# Side-chain swaps in a nanobody against a Pleosporales 2EXR domain-containing protein

The starting design was a 126-residue nanobody: QVQLVESGGGLVQAGGSLRLSCAASGNIYSLYYVGWYRQTPGSQRELVATIKMDPDDPAGNTNYVDSVKGRFTISGDNAKNTVYLQMSSLKPEDTAVYYCNLKQYDPDIGKQQSYWGQGTQVTVSS

Its target was a 2EXR domain-containing protein from Pleosporales, or possibly one domain of it: MTVEPRTVNAELTHQTPTDREYYLISSTLVPAVLQACREAQNHGLYQKAFSELAVHGHGAQYVWVDFATDTIDIGESMFDSFKPVASSIQHLRFAREMQAEWFYHTEVEDVKYFVNAKEIWVVPLDGLFSCVGATEEHYWPCGDESVFFIDPDNRERVFRGPDGEDEIDTMYGPKEGMSR

Predicted complex (target, then binder):
Amino acid sequence: MTVEPRTVNAELTHQTPTDREYYLISSTLVPAVLQACREAQNHGLYQKAFSELAVHGHGAQYVWVDFATDTIDIGESMFDSFKPVASSIQHLRFAREMQAEWFYHTEVEDVKYFVNAKEIWVVPLDGLFSCVGATEEHYWPCGDESVFFIDPDNRERVFRGPDGEDEIDTMYGPKEGMSR
Amino acid sequence: QVQLVESGGGLVQAGGSLRLSCAASGNIYSLYYVGWYRQTPGSQRELVATIKMDPDDPAGNTNYVDSVKGRFTISGDNAKNTVYLQMSSLKPEDTAVYYCNLKQYDPDIGKQQSYWGQGTQVTVSS
């Protein structure tokens, strides 16, 4: 029996506006992908993770994760909030407006916290074309060939690395009016 | 639910100094970004400087565009949720309306949100 890859949501929330503190939540249930197989559970493939982000008495105290296979989706949560656990994440997903000035010039630098990332999955909220140039313009701990761009309007469409950027540029760039 | 009020603008001679303030109020979280932008008539709004506001790092991570490096300093007072732009060695080309922008993650909707002030005029005479 092998563990199937899954996406694990890990996000931060707050109890009240005046609290100003973030605490961990996850909409991902205890791994159901094992389909009640005792052997997979007994192999210890999943571990309790992210307790460093937990706030006693509020939200989740941990999330079940297989770091080797699970993609951790932090959505639009700030990268800096995940700094205490960033080195554990091997497959990261996040969503951003890639060409927004504060992301492009400032926040994107925090991706460096994910020093052990093998893959980084990007959902470009300002559209796929916003990803053209991303691997050249920014530092990616996983390496350029392991950056993936997910079409925000069709999540099954995925483009990989510099070649994927070329495909995006071809689809949305200037069209040649050549008869062929 | 966040309000930003800029102040400190005015008329100043070239070579002079001004200090802009951006006071934020409302539902403000422990980690957010503030940017100063400026705009002249007929141009797009341009970034000037940014600061990461984090109570655990009062110095904050700051960034500047090349045209203001060495002349402008952005700083923050976390206790007051107030960000300052100290402008020195002002030039006529710094004449613009200056806006502050606050960006933070709103966990109630799962998105980062952006808020703008109404702006303050800076005019640098030659």

All structures and binding outcomes here were computed, and none was measured. Numbering is sequential along each chain, with no antibody scheme, and residues are the binder's unless assigned to the target.

In CDR1, Tyr29 lay against target His14 and Tyr22, Leu31 against target Met78 and Asp80, and Tyr33 among target Met78, Trp102, Thr106 and Glu107. Lys52 of CDR2 formed salt bridges with target Asp80 and Asp110. In CDR3, Lys103 rested on target Trp102, while Tyr105, Lys111 and Gln112 gathered around target Glu76.

Each mutant was compared with its parent, the best design up to that point.

## Asn27Arg and Gly110Ile

With arginine in place of Asn27 and isoleucine in place of Gly110, predicted association was on par with the parent. Arg27 settled against target Pro17 and Ile110 reached target Glu11, but the added contact brought no net benefit.

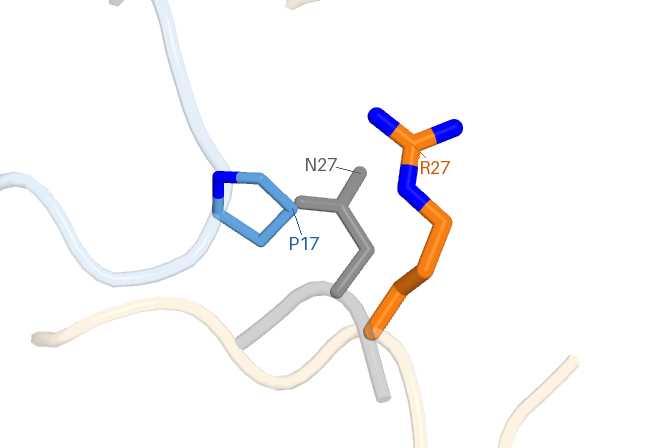
Arginine (orange) in place of Asn27 (gray), with target Pro17 (blue). Throughout, dashed lines are the polar contacts of just the one model drawn; the discussion ignores those that don't recur across predictions.

## Ser30Pro

Proline in place of Ser30 was modelled as affinity-neutral. Its ring lay against target Arg20 and Tyr22, which serine had only grazed. Hydrogen bonds lost elsewhere, including that from Tyr33 to target Asp110, may have offset this.

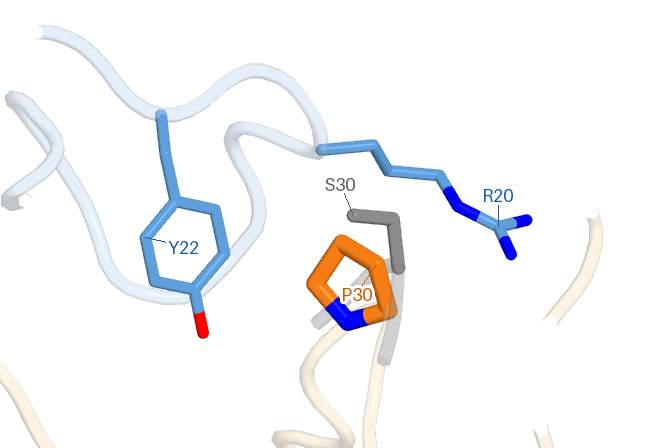
Proline in place of Ser30, with target Arg20 and Tyr22.

## Pro55Val and Lys103His

The mutant with valine in place of Pro55 and histidine in place of Lys103 was predicted to bind more tightly, and became the parent. His103 kept lysine's contact with target Trp102 and added a hydrogen bond to it. Position 55 made no lasting contact in either form, though the pairing left the credit unresolved.

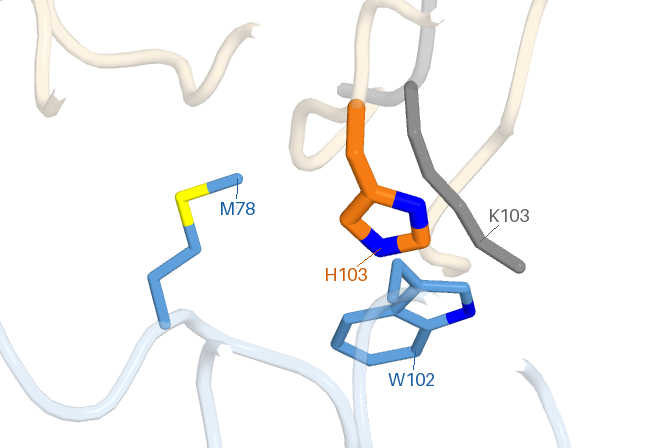
Histidine in place of Lys103, with target Met78 and Trp102.

## Gln112Arg

Arginine in place of Gln112 seemed binding-neutral in the model. A hydrogen bond to target Glu107 became a salt bridge, but the new positive charge also approached target Arg96, so attraction and repulsion may have cancelled.

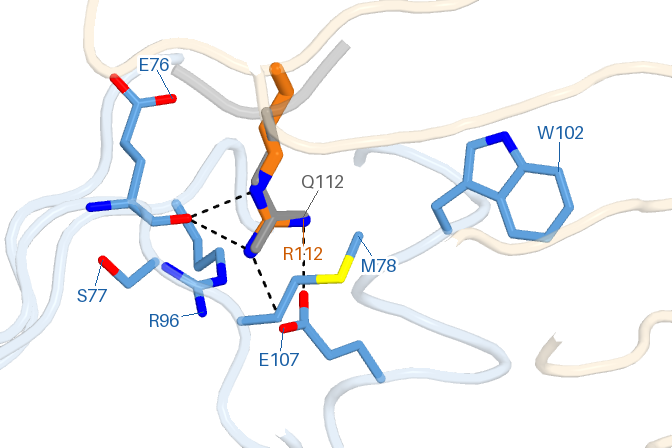
Arginine in place of Gln112, with target Glu76, Arg96 and Glu107.

## Tyr29Ser and Val55Pro

With serine in place of Tyr29 and proline back in place of Val55, computed association was disfavored. Serine hydrogen-bonded to target Gln15 and Tyr22, perhaps a poor exchange for a ring covering target His14 and Tyr22. Position 55 still had no stable partner.

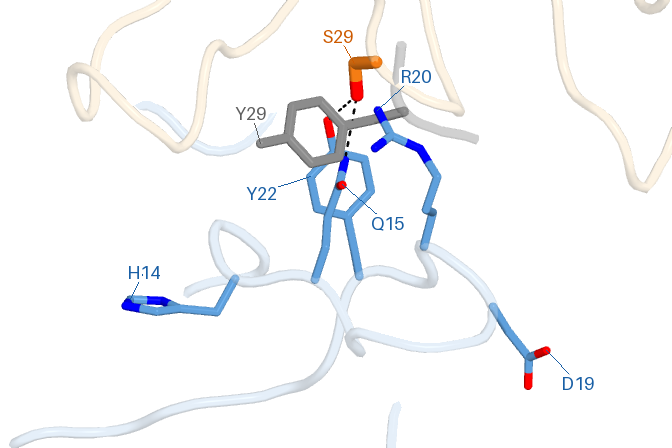
Serine in place of Tyr29, with target His14, Gln15 and Tyr22.

## Asp54Ser and Pro58Asp

Serine in place of Asp54 with aspartate in place of Pro58 enhanced predicted affinity, and both CDR2 swaps were carried forward. Serine removed a negative charge beside target Asp80, while Asp58 just brushed target Lys83. Relief of repulsion was a plausible reason, although neither swap was tested alone.

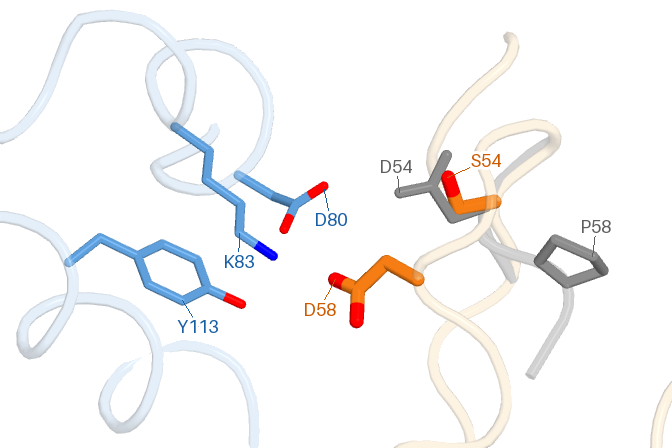
Serine in place of Asp54 and aspartate in place of Pro58, with the old binder overlaid on the new pose, and target Asp80, Lys83 and Tyr113.

## His103Val

The mutant with valine in place of His103 was predicted to bind far more tightly, and became the parent. Valine stayed against target Trp102 without the hydrogen bond. Tyr33 gained contact with that ring too, and framework Leu47 and Asn63 met target Glu101 and His105, respectively. A compact nonpolar side chain may have let this target helix sit closer.

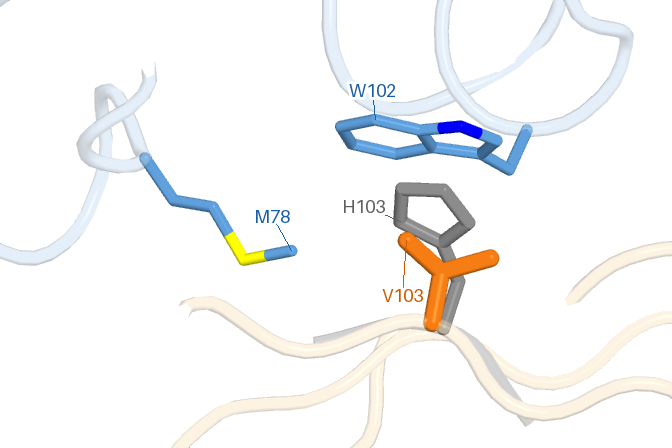
Valine in place of His103, with target Met78 and Trp102.

## Lys111Arg

Arginine in place of Lys111 seemed to hurt modelled binding. Both lay against target Glu76, so the local contacts offered no explanation. Elsewhere, Asn27 lost its hold on target Arg20.

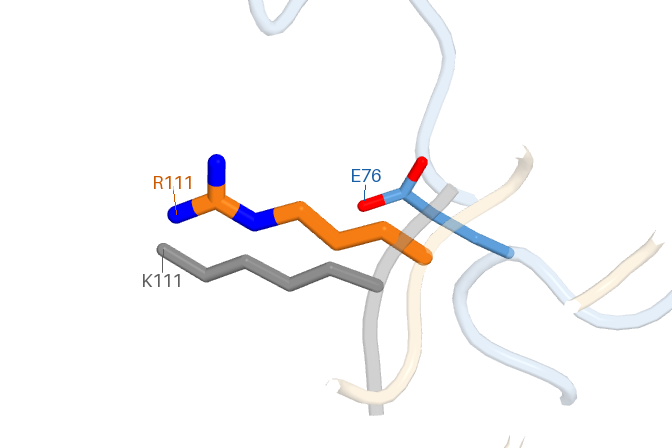
Arginine in place of Lys111, with target Glu76.

## Gln104His and Pro107Gln

With histidine in place of Gln104 and glutamine in place of Pro107, predicted association was strongly disfavored. Position 104 remained marginal to the interface. Gln107 hydrogen-bonded to target Thr13 and His14 but lacked proline's contact with target Tyr22. Proline's rigidity may also have supported CDR3.

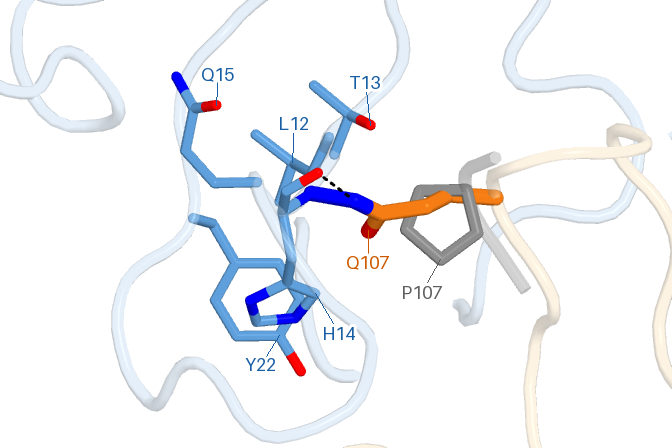
Glutamine in place of Pro107, with target Thr13, His14 and Tyr22.

## Ser30Ile and Tyr105Asn

Isoleucine in place of Ser30 with asparagine in place of Tyr105 greatly reduced computed affinity. Ile30 leaned on target Arg20 and Glu21 but lost the backbone hydrogen bond to that arginine. Asn105 bonded to the backbone of target Glu76, yet no longer spanned target Leu12, Glu76 and Ser77 as the ring had. Either loss could have mattered.

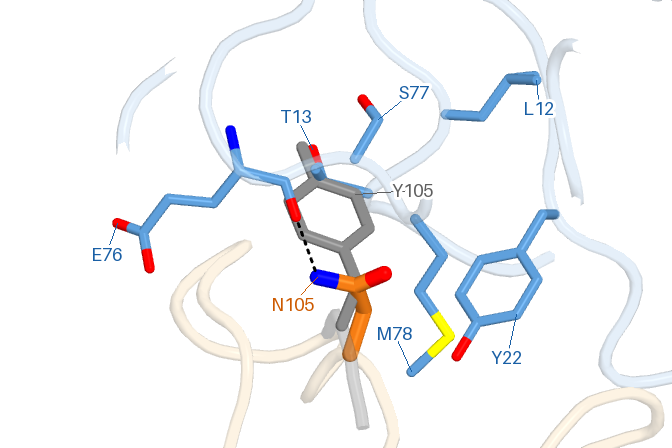
Asparagine in place of Tyr105, with target Leu12, Tyr22, Glu76 and Ser77.

## Tyr29Leu and Ser54Gly

The mutant with leucine in place of Tyr29 and glycine in place of Ser54 was expected to bind less tightly. Tyrosine had covered target His14, Arg20 and Tyr22, whereas leucine reached only the last. Glycine gave up a glancing contact with target Asp80. As with Ser29, the missing ring was a likely cost.

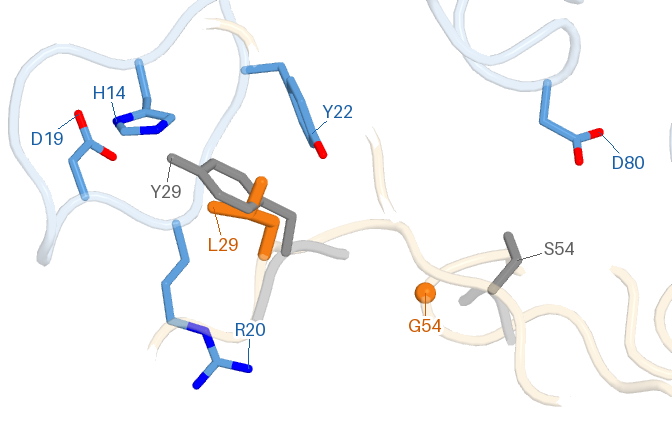
Leucine in place of Tyr29 and glycine in place of Ser54, with target His14, Arg20, Tyr22 and Asp80.

## Asp56Glu and Asp58Trp

Glutamate in place of Asp56 with tryptophan in place of Asp58 appeared to hurt predicted binding. In this parent, Asp58 hydrogen-bonded to target Tyr113 despite lying near the like-charged target Asp80. Tryptophan lost that bond and found no lasting partner, and position 56 had none before or after.

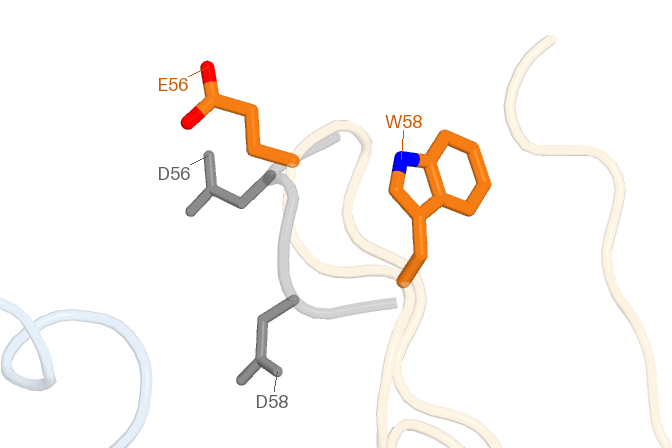
Glutamate in place of Asp56 and tryptophan in place of Asp58, with the old binder overlaid on the new pose.

## Leu31Phe and Tyr105His

With phenylalanine in place of Leu31 and histidine in place of Tyr105, modelled association was strongly disfavored. Phe31 touched target Ser81 instead of target Met78. His105 added hydrogen bonds to the target backbone and contacts with target Tyr22 and Met78, but no longer packed against target Leu12. The original nonpolar contacts may have been worth more.

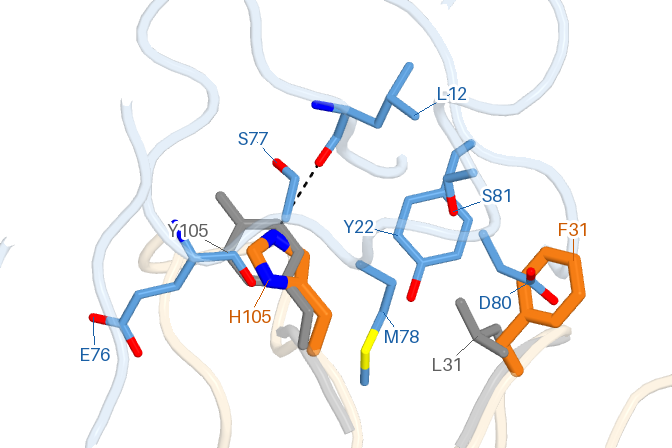
Phenylalanine in place of Leu31 and histidine in place of Tyr105, with target Leu12, Tyr22, Met78 and Ser81.

## Val103Ile

Isoleucine in place of Val103 was computed to reduce affinity. It still met target Trp102, but Tyr33 lost contact with target Glu107 and Leu47 with target Glu101. Even one extra carbon may have disturbed the fit, suggesting that size mattered alongside hydrophobicity.

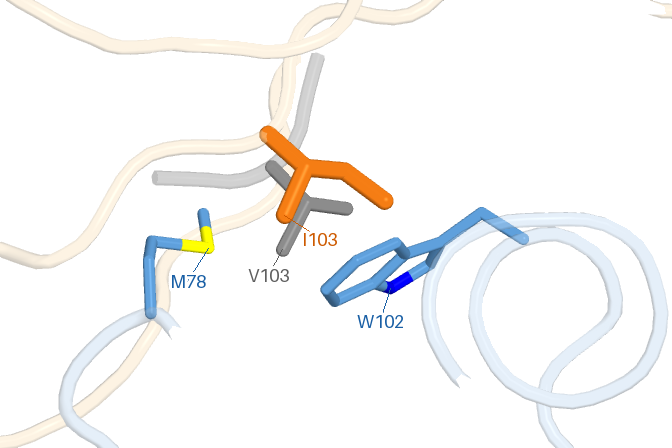
Isoleucine in place of Val103, with target Met78 and Trp102.

## Leu31Tyr and Gly110Asn

The mutant with tyrosine in place of Leu31 and asparagine in place of Gly110 was predicted to bind far less tightly. Tyr31 kept leucine's partners and added target Tyr22, and Asn110 reached target Glu11. These gains did not explain the drop, though lost framework contacts with target Glu101 and His105 may have contributed.

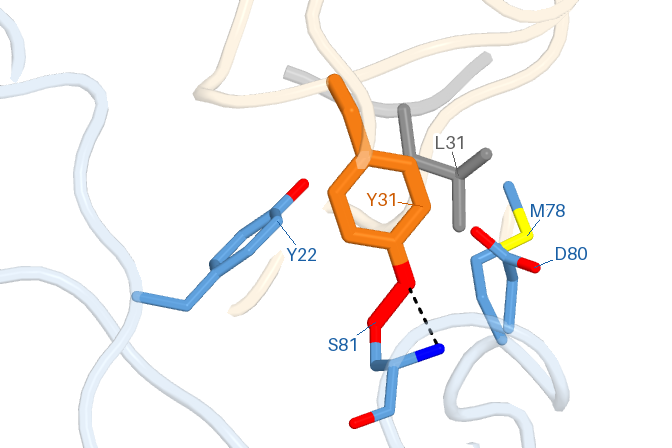
Tyrosine in place of Leu31, with target Tyr22, Met78 and Asp80.

## Asn27Glu and Gln112Ala

Glutamate in place of Asn27 with alanine in place of Gln112 seemed neutral for computed binding. Glu27 stayed against target Arg20 without the hydrogen bond. Ala112 shed glutamine's side-chain contacts but kept its own backbone bond to target Glu76, which perhaps sufficed.

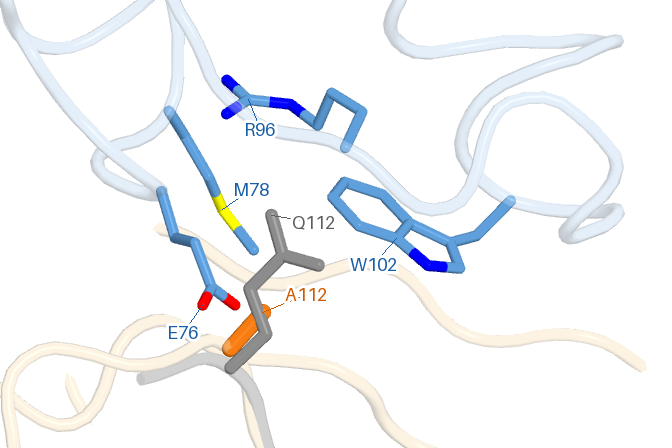
Alanine in place of Gln112, with target Glu76 and Trp102.

## Leu31Phe and Asp56Asn

With phenylalanine in place of Leu31 and asparagine in place of Asp56, predicted association was disfavored. Phe31 reached target Tyr22 and Ser81 but again left target Met78, while Asn56 only skimmed target Asp80. This suggested that rings fitted position 31 poorly, although each came with a second swap.

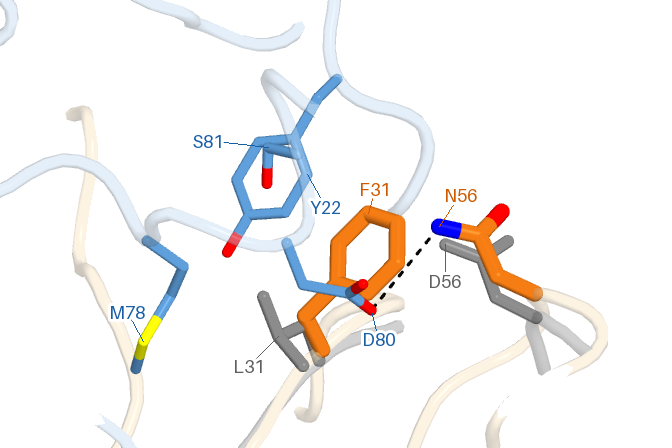
Phenylalanine in place of Leu31 and asparagine in place of Asp56, with target Tyr22, Met78, Asp80 and Ser81.

## Ser30Leu and Asp58Gln

Leucine in place of Ser30 with glutamine in place of Asp58 lowered modelled affinity. Leu30 traded the backbone bond to target Arg20 for contact with target Tyr22, and Gln58 lost the bond to target Tyr113. The two effects could not be separated.

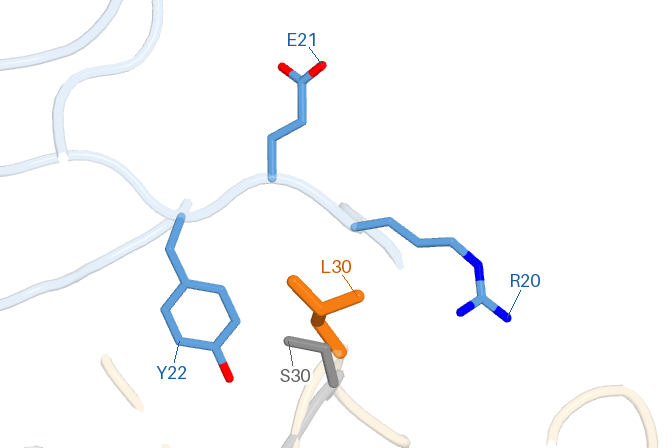
Leucine in place of Ser30, with target Arg20, Glu21 and Tyr22.

## The final design and what the predictions favored

The best design overall was the mutant that introduced Val103: QVQLVESGGGLVQAGGSLRLSCAASGNIYSLYYVGWYRQTPGSQRELVATIKMSVDDDAGNTNYVDSVKGRFTISGDNAKNTVYLQMSSLKPEDTAVYYCNLVQYDPDIGKQQSYWGQGTQVTVSS

It carried serine in place of Asp54, valine in place of Pro55, aspartate in place of Pro58 and valine in place of Lys103, and was predicted to bind far better than the start, with a confidently modelled interface.

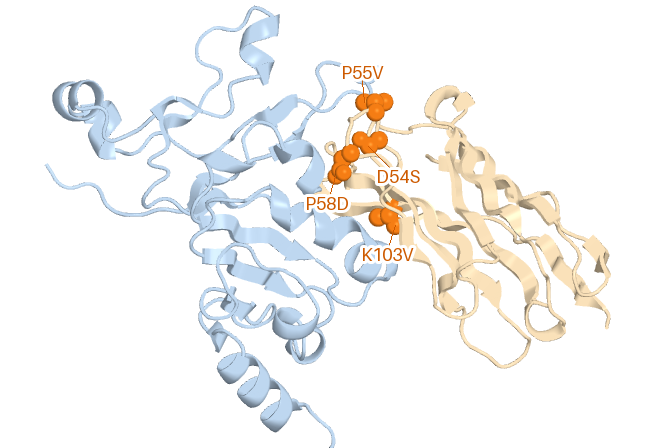
The final complex, with the target pale blue, the binder pale orange and the changed side chains as orange spheres.

The predictions most clearly favored a compact nonpolar residue at 103 against target Trp102, where valine beat histidine and isoleucine in single swaps. Paired swaps pointed to keeping tyrosines at 29 and 105, leucine at 31, proline at 107 and serine at 30, where proline was also tolerated. In CDR2, they favored neutral Ser54 beside target Asp80, and Asp58 within bonding reach of target Tyr113. Tyr33 and the salt-bridging Lys52 sat centrally in the interface but were never varied, while positions 27 and 112 accepted quite different side chains.

The predictions argued against extra bulk at 103 and arginine at 111 and, less certainly, against rings at 31, a negative charge at 54, and trading tyrosine or proline packing for extra hydrogen bonds.